# Mutating a minibinder against UPF0311 protein RSSM_05700

The target is UPF0311 protein RSSM_05700 from Pirellulaceae, possibly a single domain of it.

Target sequence: MIDYKMEHLFSYTATIGGPEIVGPVAGGVRVNFNLTGGEVTGEKVQGTILPAGGDWLLMRSDGIAEVDVRLTIRTDDEALLNMHYHGMADLGENGFEEFMAGRAPVPGTALRIFPRFHVAAEKYLWLNRLACIGVGEAHVDFAGESKMLFDIYAVK

Starting binder: SKLREEYIKLLDKIKDEAKKNKDDKDKRNALYMAYLFFKAYLYNGIKDIEALESMKKATDKYIDDELKEILKKLLDLYKEIQKNS

A model of the two together, with the target as the first chain:
């Protein structure tokens, strides 16, 4: 068994707008959500999430929601940090049917993500070298604004 | 076309019904999702009717018979629009 450590990097809240239905594709329904904002807190990273970017979500017919998100953090000292992540939430055996009926998942539904960073600002170059895991929750409102909460960790 | 105009009128009615039901989250959300699906179908010409029927079936669990009839009309109109395209 290989030893590892999980180091907390920062936490964030993100807000997204209502769904934009692309439509049925192989394996599920493609849905887009646009980022509307967010806040980032942490010892080394603090700032806001720009209202640019989005989630190209695949709601799989087996009840897995696959996220595919691109977003930009503007730090308090004006750096721009691109973050790209994929991941999943298990909405259960009935998750697809409930999504089709507009039923949001249970508040606090777990999300697990694998972010990567692309950063040019010297102070934040260390982000480019990390293998990361995000541990989060979804608080979804399809007719309004949804909130995602994440704690981001480096795996060392 | 007259079919498209009638479809859009019913779409707007479903959207308005979602707004009227703001205090019943399950019903509001079902109506709003139905609105989004029927809208996407019309403007994108999506041919997968089985998926649209599945969406309606899921929505029907949360709405009354009057609203079920409106969604039935939307589905029937869409099938007719598809035949004429």
């Amino acid at each position: 068994m290989i030893d590892y450590k999980m180091e907390h990097l920062f936490s964030y809240t993100a807000t997204i707008g209502g769904p934009e239905i692309v439509g049925p594709v192989a394996g599920g329904v493609r849905v887009n959500f646009n980022l509307t904002g967010g806040e980032v807190t942490g010892e080394k990273v603090q700032g806001t999430i720009l209202p640019a970017g989005g989630d190209w979500l695949l709601m799989r017919s087996d009840g897995i929601a696959e996220v595919d998100v691109r977003l930009t953090i503007r730090t308090d000292d004006e750096a721009l940090l691109n973050m790209h992540y994929h991941g999943m939430a298990d909405l259960g055996e009935n998750g697809f049917e409930e999504f089709m009926a507009g039923r949001a998942p249970v508040p606090g539904t777990a999300l697990r993500i694998f972010p990567r960073f692309h950063v040019a600002a010297e102070k934040y170059l260390w982000l480019n070298r990390l293998a990361c895991i995000g541990v989060g929750e979804a608080h979804v409102d399809f007719a309004g604004e949804s909130k995602m909460l994440f704690d981001i960790y480096a795996v060392k | 076309s007259k079919l498209r105009e009638e479809y859009i009128k019913l779409l707007d009615k479903i959207k308005d019904e979602a707004k009227k039901n703001k205090d019943d989250k399950d019903k509001r959300n079902a109506l709003y999702m139905a609105y989004l699906f029927f809208k996407a179908y019309l403007y994108n010409g999506i041919k997968d009717i089985e998926a649209l029927e599945s969406m309606k079936k899921a929505t029907d669990k949360y709405i009354d018979d009057e609203l079920k009839e409106i969604l039935k009309k939307l589905l029937d109109l869409y099938k007719e629009i598809q035949k004429n395209s």

All structures here are computer predictions, and every outcome is calculated from the predicted interface rather than measured.

## Step 1: Asp26Gln and Arg28Glu

Q: What happens when binder helix 2 has one charge removed and another reversed?

A: The modelled interaction stays about the same, so the starting design remains the parent, the best design so far. Asp26 loses its salt bridge to target Arg103, and Glu28 rests against target Ala143, giving up the arginine's bridge to target Asp141. Binder Lys25 now pairs with Asp141 and binder Asn29 hydrogen-bonds to the Ala143 backbone, which may compensate.

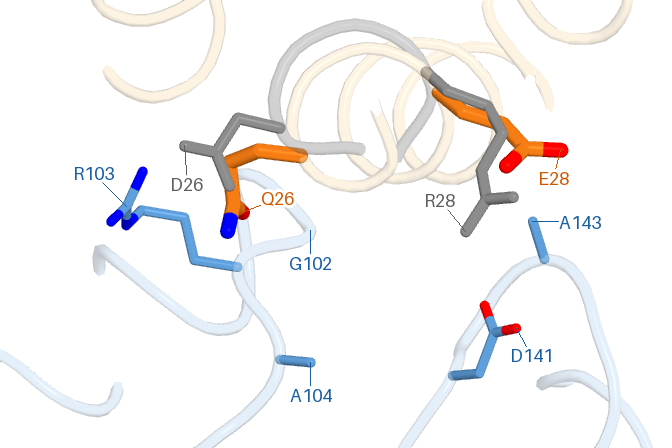
Asp26Gln and Arg28Glu near target Arg103, Asp141 and Ala143, with old side chains gray, new ones orange and target residues blue. In every panel, a dashed line is a polar contact in that particular model; some don't hold up in repeat predictions, and the text doesn't count them.

## Step 2: Asp48Glu

Q: How does the binder respond to a longer acid in the loop between helices 2 and 3?

A: The modelled interaction gets stronger, and Glu48 is carried forward. Both residues lie against target Pro24. The extra methylene might cover the proline ring better, but the contacts show no clear cause.

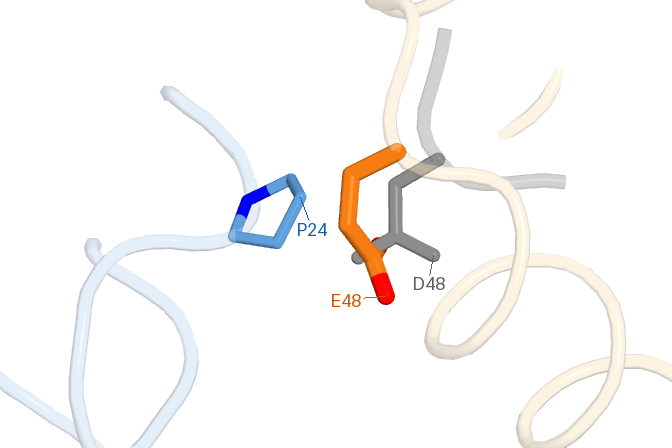
Asp48Glu beside target Pro24.

## Step 3: Phe37Val, Tyr41Ile and Lys61Tyr

Q: What if two helix 2 aromatics become branched aliphatics while helix 3 gains a tyrosine?

A: The modelled interaction becomes much weaker, and the parent stays. Phe37 spans target Ile21, Val29 and Met100, whereas valine reaches only Ile21. Ile41 loses the tyrosine's hold on target Pro24, and Tyr61 gives up the lysine's salt bridge to target Glu97. Shorter side chains probably leave this hydrophobic surface underfilled, though any of the mutations could contribute.

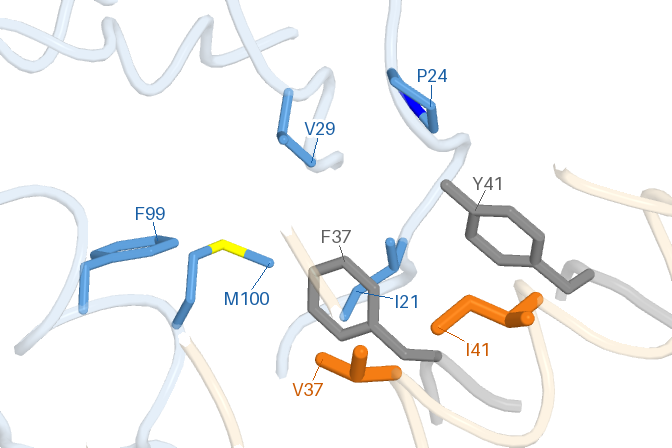
Phe37Val and Tyr41Ile with target Ile21, Pro24, Val29 and Met100.

## Step 4: Arg28Ile and Asn29Glu

Q: What comes of placing a hydrophobic residue and an acid early in helix 2?

A: The result is a weaker modelled interaction, so neither is kept. Arg28 only grazes target Ala143 in this parent, and Ile28 has no lasting contact. Glu29 sits against target Gly102, as the asparagine does. These small differences explain little, although added negative charge near target Asp141 may be unfavorable.

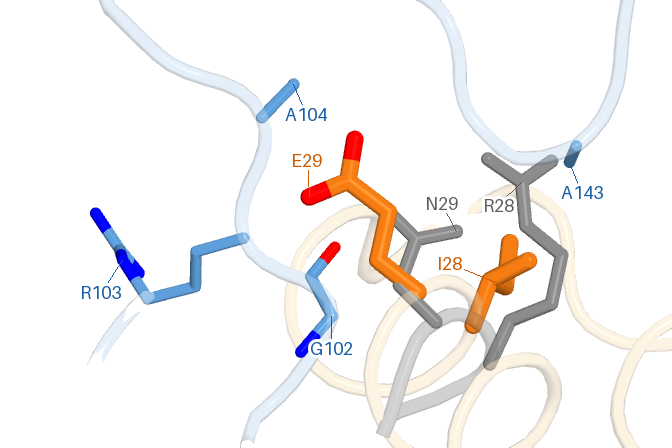
Arg28Ile and Asn29Glu near target Gly102, Arg103 and Ala143.

## Step 5: Ala30Gly, Phe37Tyr and Ala58Leu

Q: How do a glycine and an added hydroxyl in helix 2 combine with more bulk in helix 3?

A: Together they greatly weaken the modelled interaction and are dropped. Position 30 loses its backbone hydrogen bond to target Ala101, and Tyr37 keeps target Ile21 and Met100 but loses Val29. Leu58 meets target Glu97 instead of Met100 and Ala101, while binder Met55, Lys61 and Tyr62 also lose contacts. The leucine may displace helix 3, and the hydroxyl may fit poorly among nonpolar neighbors.

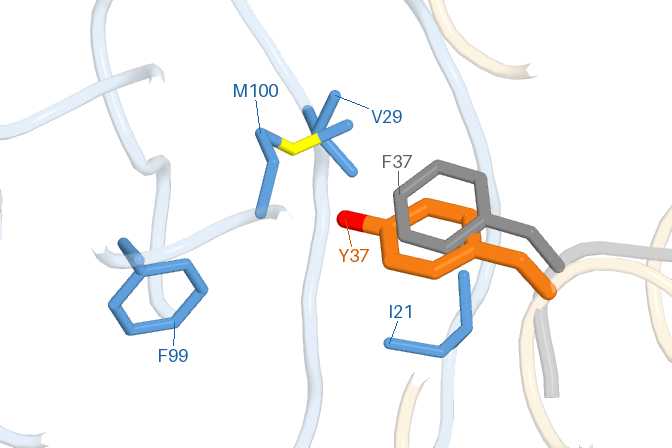
Phe37Tyr among target Ile21, Val29, Phe99 and Met100.

## Step 6: Ala51Ile and Ser54Arg

Q: What follows when two small residues in helix 3 grow larger?

A: This pair strengthens the modelled interaction and joins the parent. Ile51 keeps the alanine's contact with target Pro24 and extends to target Phe96. Where Ser54 only brushes target Met100, Arg54 lies against Phe96 and forms a salt bridge with target Glu97, replacing the one from binder Lys61. Binder Tyr62 also gains a hydrogen bond to target Glu98, and binder Ala58 shifts from Met100 and Ala101 to Glu97. Covering an aromatic ring while pairing with the adjacent acid plausibly explains the gain.

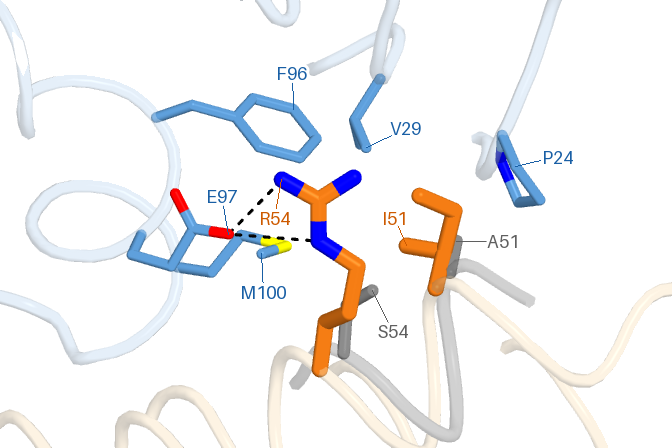
Ala51Ile and Ser54Arg with target Pro24, Phe96 and Glu97.

## Step 7: Leu3Asp and Lys68Arg

Q: What do an acid in helix 1 and an exchange of basic residues in helix 4 do?

A: They leave the modelled interaction essentially unchanged and are not kept. Neither position has a stable target contact before or after, which likely explains the indifference.

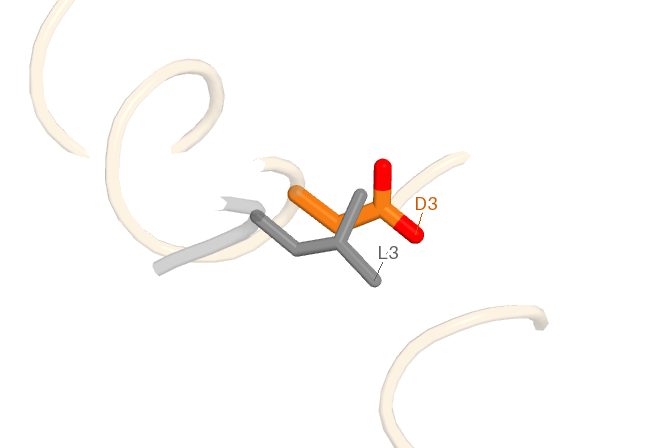
Leu3Asp, with no target residue close enough to draw.

## Step 8: Lys25Leu and Tyr41Gln

Q: Suppose helix 2 trades a lysine for leucine and a tyrosine for glutamine. How does it fare?

A: The modelled interaction is far weaker, and the parent stands. Lys25 has only a marginal contact with target Asp141, which leucine loses. Gln41 still touches target Pro24, but without the flat aromatic face that stacks well on proline. That seems the likelier cause, although neither mutation is tested alone.

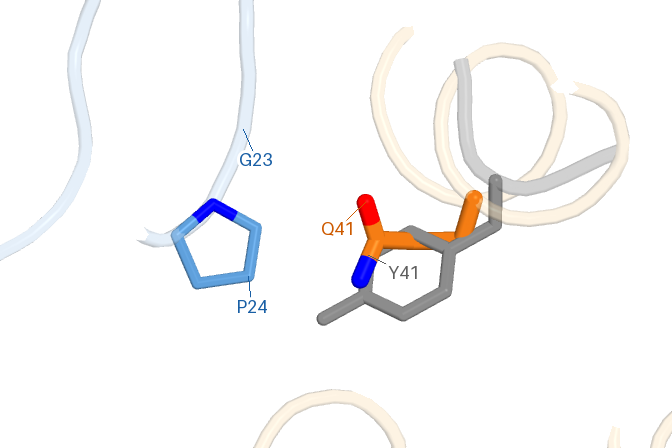
Tyr41Gln beside target Gly23 and Pro24.

## Step 9: Asp26Glu and Tyr32Trp

Q: What is the effect of a longer acid and a larger ring in helix 2?

A: The modelled interaction holds roughly level, so the parent is retained. Glu26 preserves the packing and salt bridge with target Arg103, and Trp32 lies on target Ala143 just as the tyrosine does. The extra size apparently finds nothing new to engage.

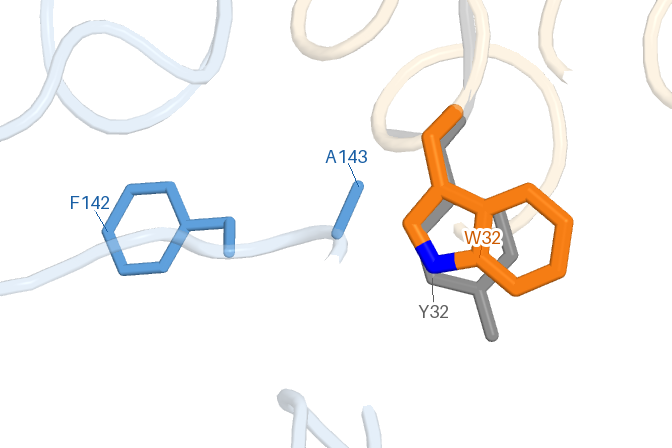
Tyr32Trp next to target Phe142 and Ala143.

## Step 10: Ala18Ser, Thr59Val and Ile70Leu

Q: What do modest substitutions in helices 1, 3 and 4 add up to?

A: A stronger modelled interaction results, and all three are carried forward. Positions 18 and 70 stay clear of the target. Thr59 scarcely reaches target Ala101, while Val59 settles against it, and replacing a hydroxyl with a methyl should suit that nonpolar neighbor. Binder Tyr32 also gains target Phe142, as binder Met33 leaves target Gly102. Valine is a plausible contributor, but indirect effects of the other mutations remain possible.

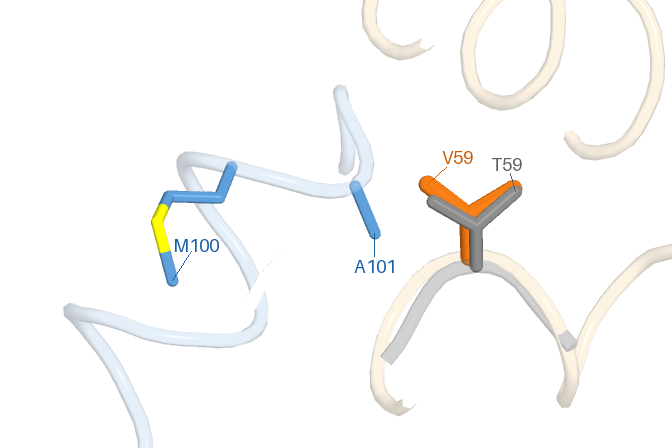
Thr59Val beside target Met100 and Ala101.

## Step 11: Asn29Lys, Tyr41Phe and Lys61Ile

Q: What if helix 2 gains a positive charge and loses a hydroxyl, while a helix 3 lysine turns hydrophobic?

A: The modelled interaction weakens sharply, and none is adopted. In this parent, Asn29 rests on target Gly102 and hydrogen-bonds to target Asp141 and the Ala143 backbone. Lys29 only skims this region, despite a charge complementary to Asp141. Phe41 still meets target Pro24, and Ile61 loses a faint contact with target Glu98. The missing hydrogen bonds are the most visible suspect.

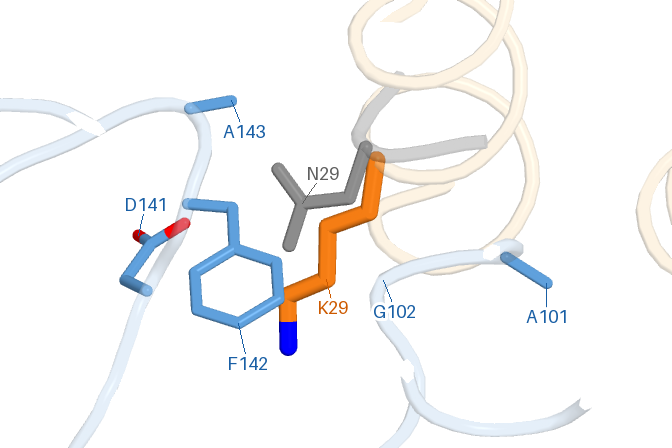
Asn29Lys near target Gly102, Asp141 and Ala143.

## Step 12: Asn29Tyr and Lys61Gly

Q: How does an aromatic at position 29 work alongside a glycine in helix 3?

A: Here too the modelled interaction gets much weaker, leaving the parent in place. Tyr29 contacts target Gly102, Asp141 and Ala143 and hydrogen-bonds to Asp141, but lacks the asparagine's bond to the Ala143 backbone. Binder Arg28 loses both its salt bridge to Asp141 and its contact with Ala143, suggesting that the ring crowds it. Gly61 no longer brushes target Glu98 and may also loosen its own helix.

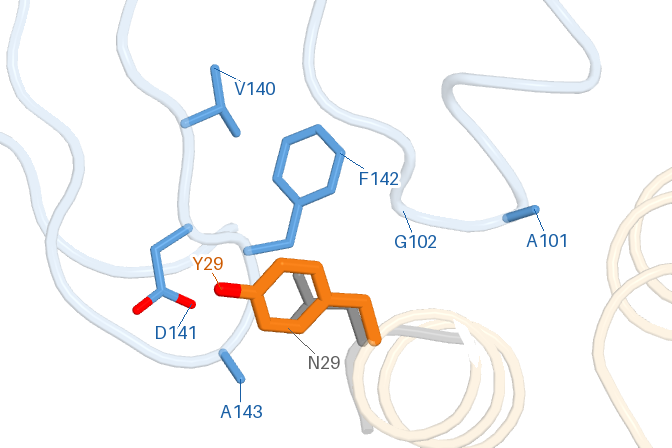
Asn29Tyr with target Gly102, Asp141, Phe142 and Ala143.

## Step 13: Lys13Glu

Q: What does a charge reversal in helix 1 do?

A: It makes no appreciable difference to the modelled interaction and is not retained. Neither side chain engages the target, so the charge here probably matters little to the interface.

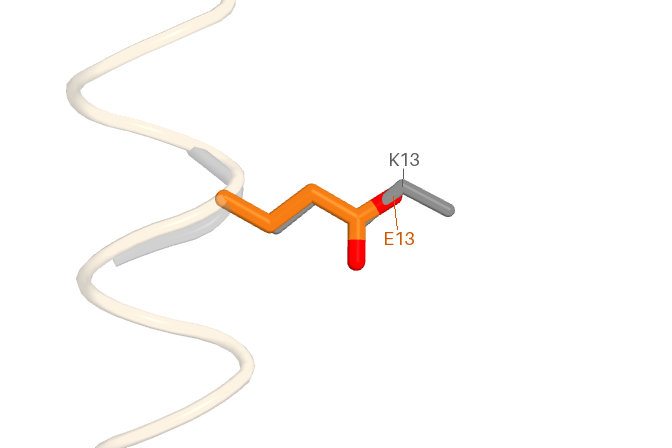
Lys13Glu, with no target residue near enough to show.

## Step 14: Ala30Gln and Met33Gln

Q: How do two glutamines behave in helix 2?

A: They make the modelled interaction far weaker and are discarded. Ala30 just touches target Ala101, while Gln30 leans on target Arg103, against which binder Asp26 stops packing. Met33 nestles among target Met100, Ala101 and Phe142. Gln33 meets Ala101 and Gly102 and hydrogen-bonds to the target Phe99 backbone, but loses Met100 and Phe142. The new polar bond probably cannot repay the lost hydrophobic packing.

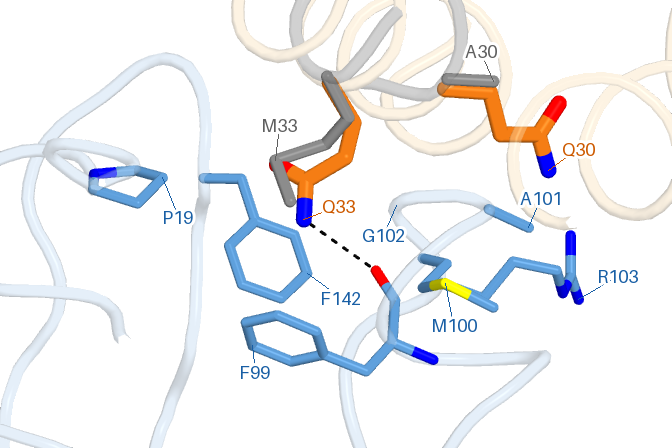
Ala30Gln and Met33Gln near target Phe99, Met100, Arg103 and Phe142.

## Step 15: Met55Pro

Q: What happens with a proline inside helix 3?

A: The modelled interaction gets weaker, so Met55 stays. Proline still touches target Met100, and binder Ile51 and Arg54 gain contacts. Farther away, however, binder Tyr62 loses target Ala101 and binder Asp26 releases target Arg103. Proline cannot donate a helical backbone hydrogen bond, so it may distort the helix and shift the binder.

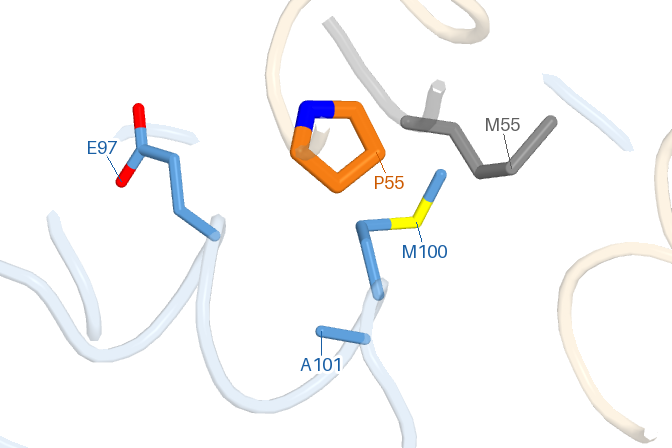
Met55Pro beside target Glu97, Met100 and Ala101.

## Step 16: Glu48Asn, Ala58Tyr and Val59Thr

Q: What results from a neutral loop residue, plus a large ring and a restored threonine in helix 3?

A: The modelled interaction ends up much weaker, and the parent is kept. Asn48 loses target Pro24, and Thr59 retains only a slight touch on target Ala101. Tyr58 reaches target Glu98 in addition to the alanine's partner, Glu97. That extra reach evidently does not offset the losses, and the bulk could itself be a burden.

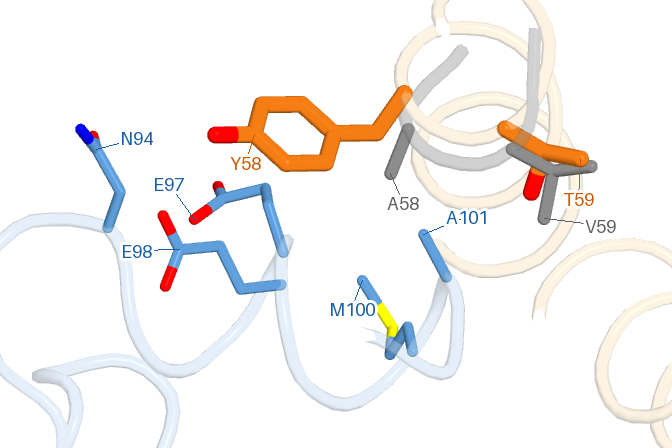
Ala58Tyr and Val59Thr near target Glu97, Glu98 and Ala101.

## The final design

The best design comes from step 10 and carries Ala18Ser, Asp48Glu, Ala51Ile, Ser54Arg, Thr59Val and Ile70Leu. Its interface is predicted with confidence, and its modelled interaction is far stronger than that of the starting binder.

Final sequence: SKLREEYIKLLDKIKDESKKNKDDKDKRNALYMAYLFFKAYLYNGIKEIEILERMKKAVDKYIDDELKELLKKLLDLYKEIQKNS

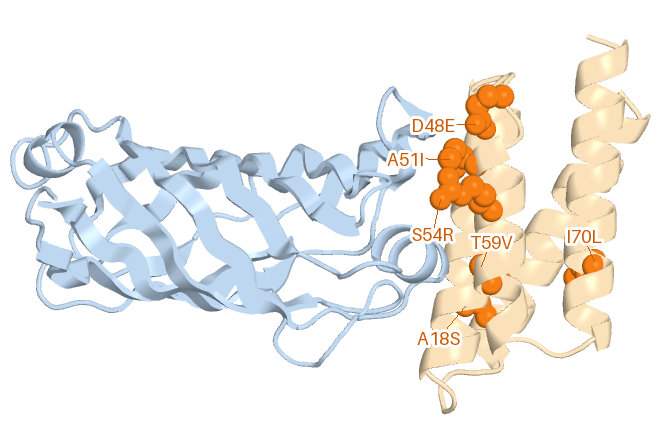
The final complex, with the target pale blue, the binder pale orange and side chains that differ from the start as orange spheres.

## What this target wants from a binder

The predictions favor a hydrophobic center supplied by binder helices 2 and 3. Phe37 covers target Ile21, Val29 and Met100, while Met33, Met55 and Val59 pack around target Met100 and Ala101. Target Pro24 appears best served by Tyr41, Ile51 and glutamate rather than aspartate at 48.

At the edges, they favor polar groups of the right reach: compact Asn29 for target Asp141 and the Ala143 backbone, and Arg54 across target Phe96 and Glu97. An acid at 26 and Arg28 pair with target Arg103 and Asp141, though these bridges appear replaceable. The substitutions tried at 3, 13 and 68 make little difference.

The predictions disfavor proline at 55. They also argue against smaller or more polar residues at 33, 37 and 41, and larger ones at 29 and 58, although those cautions rest on mutations made in combination.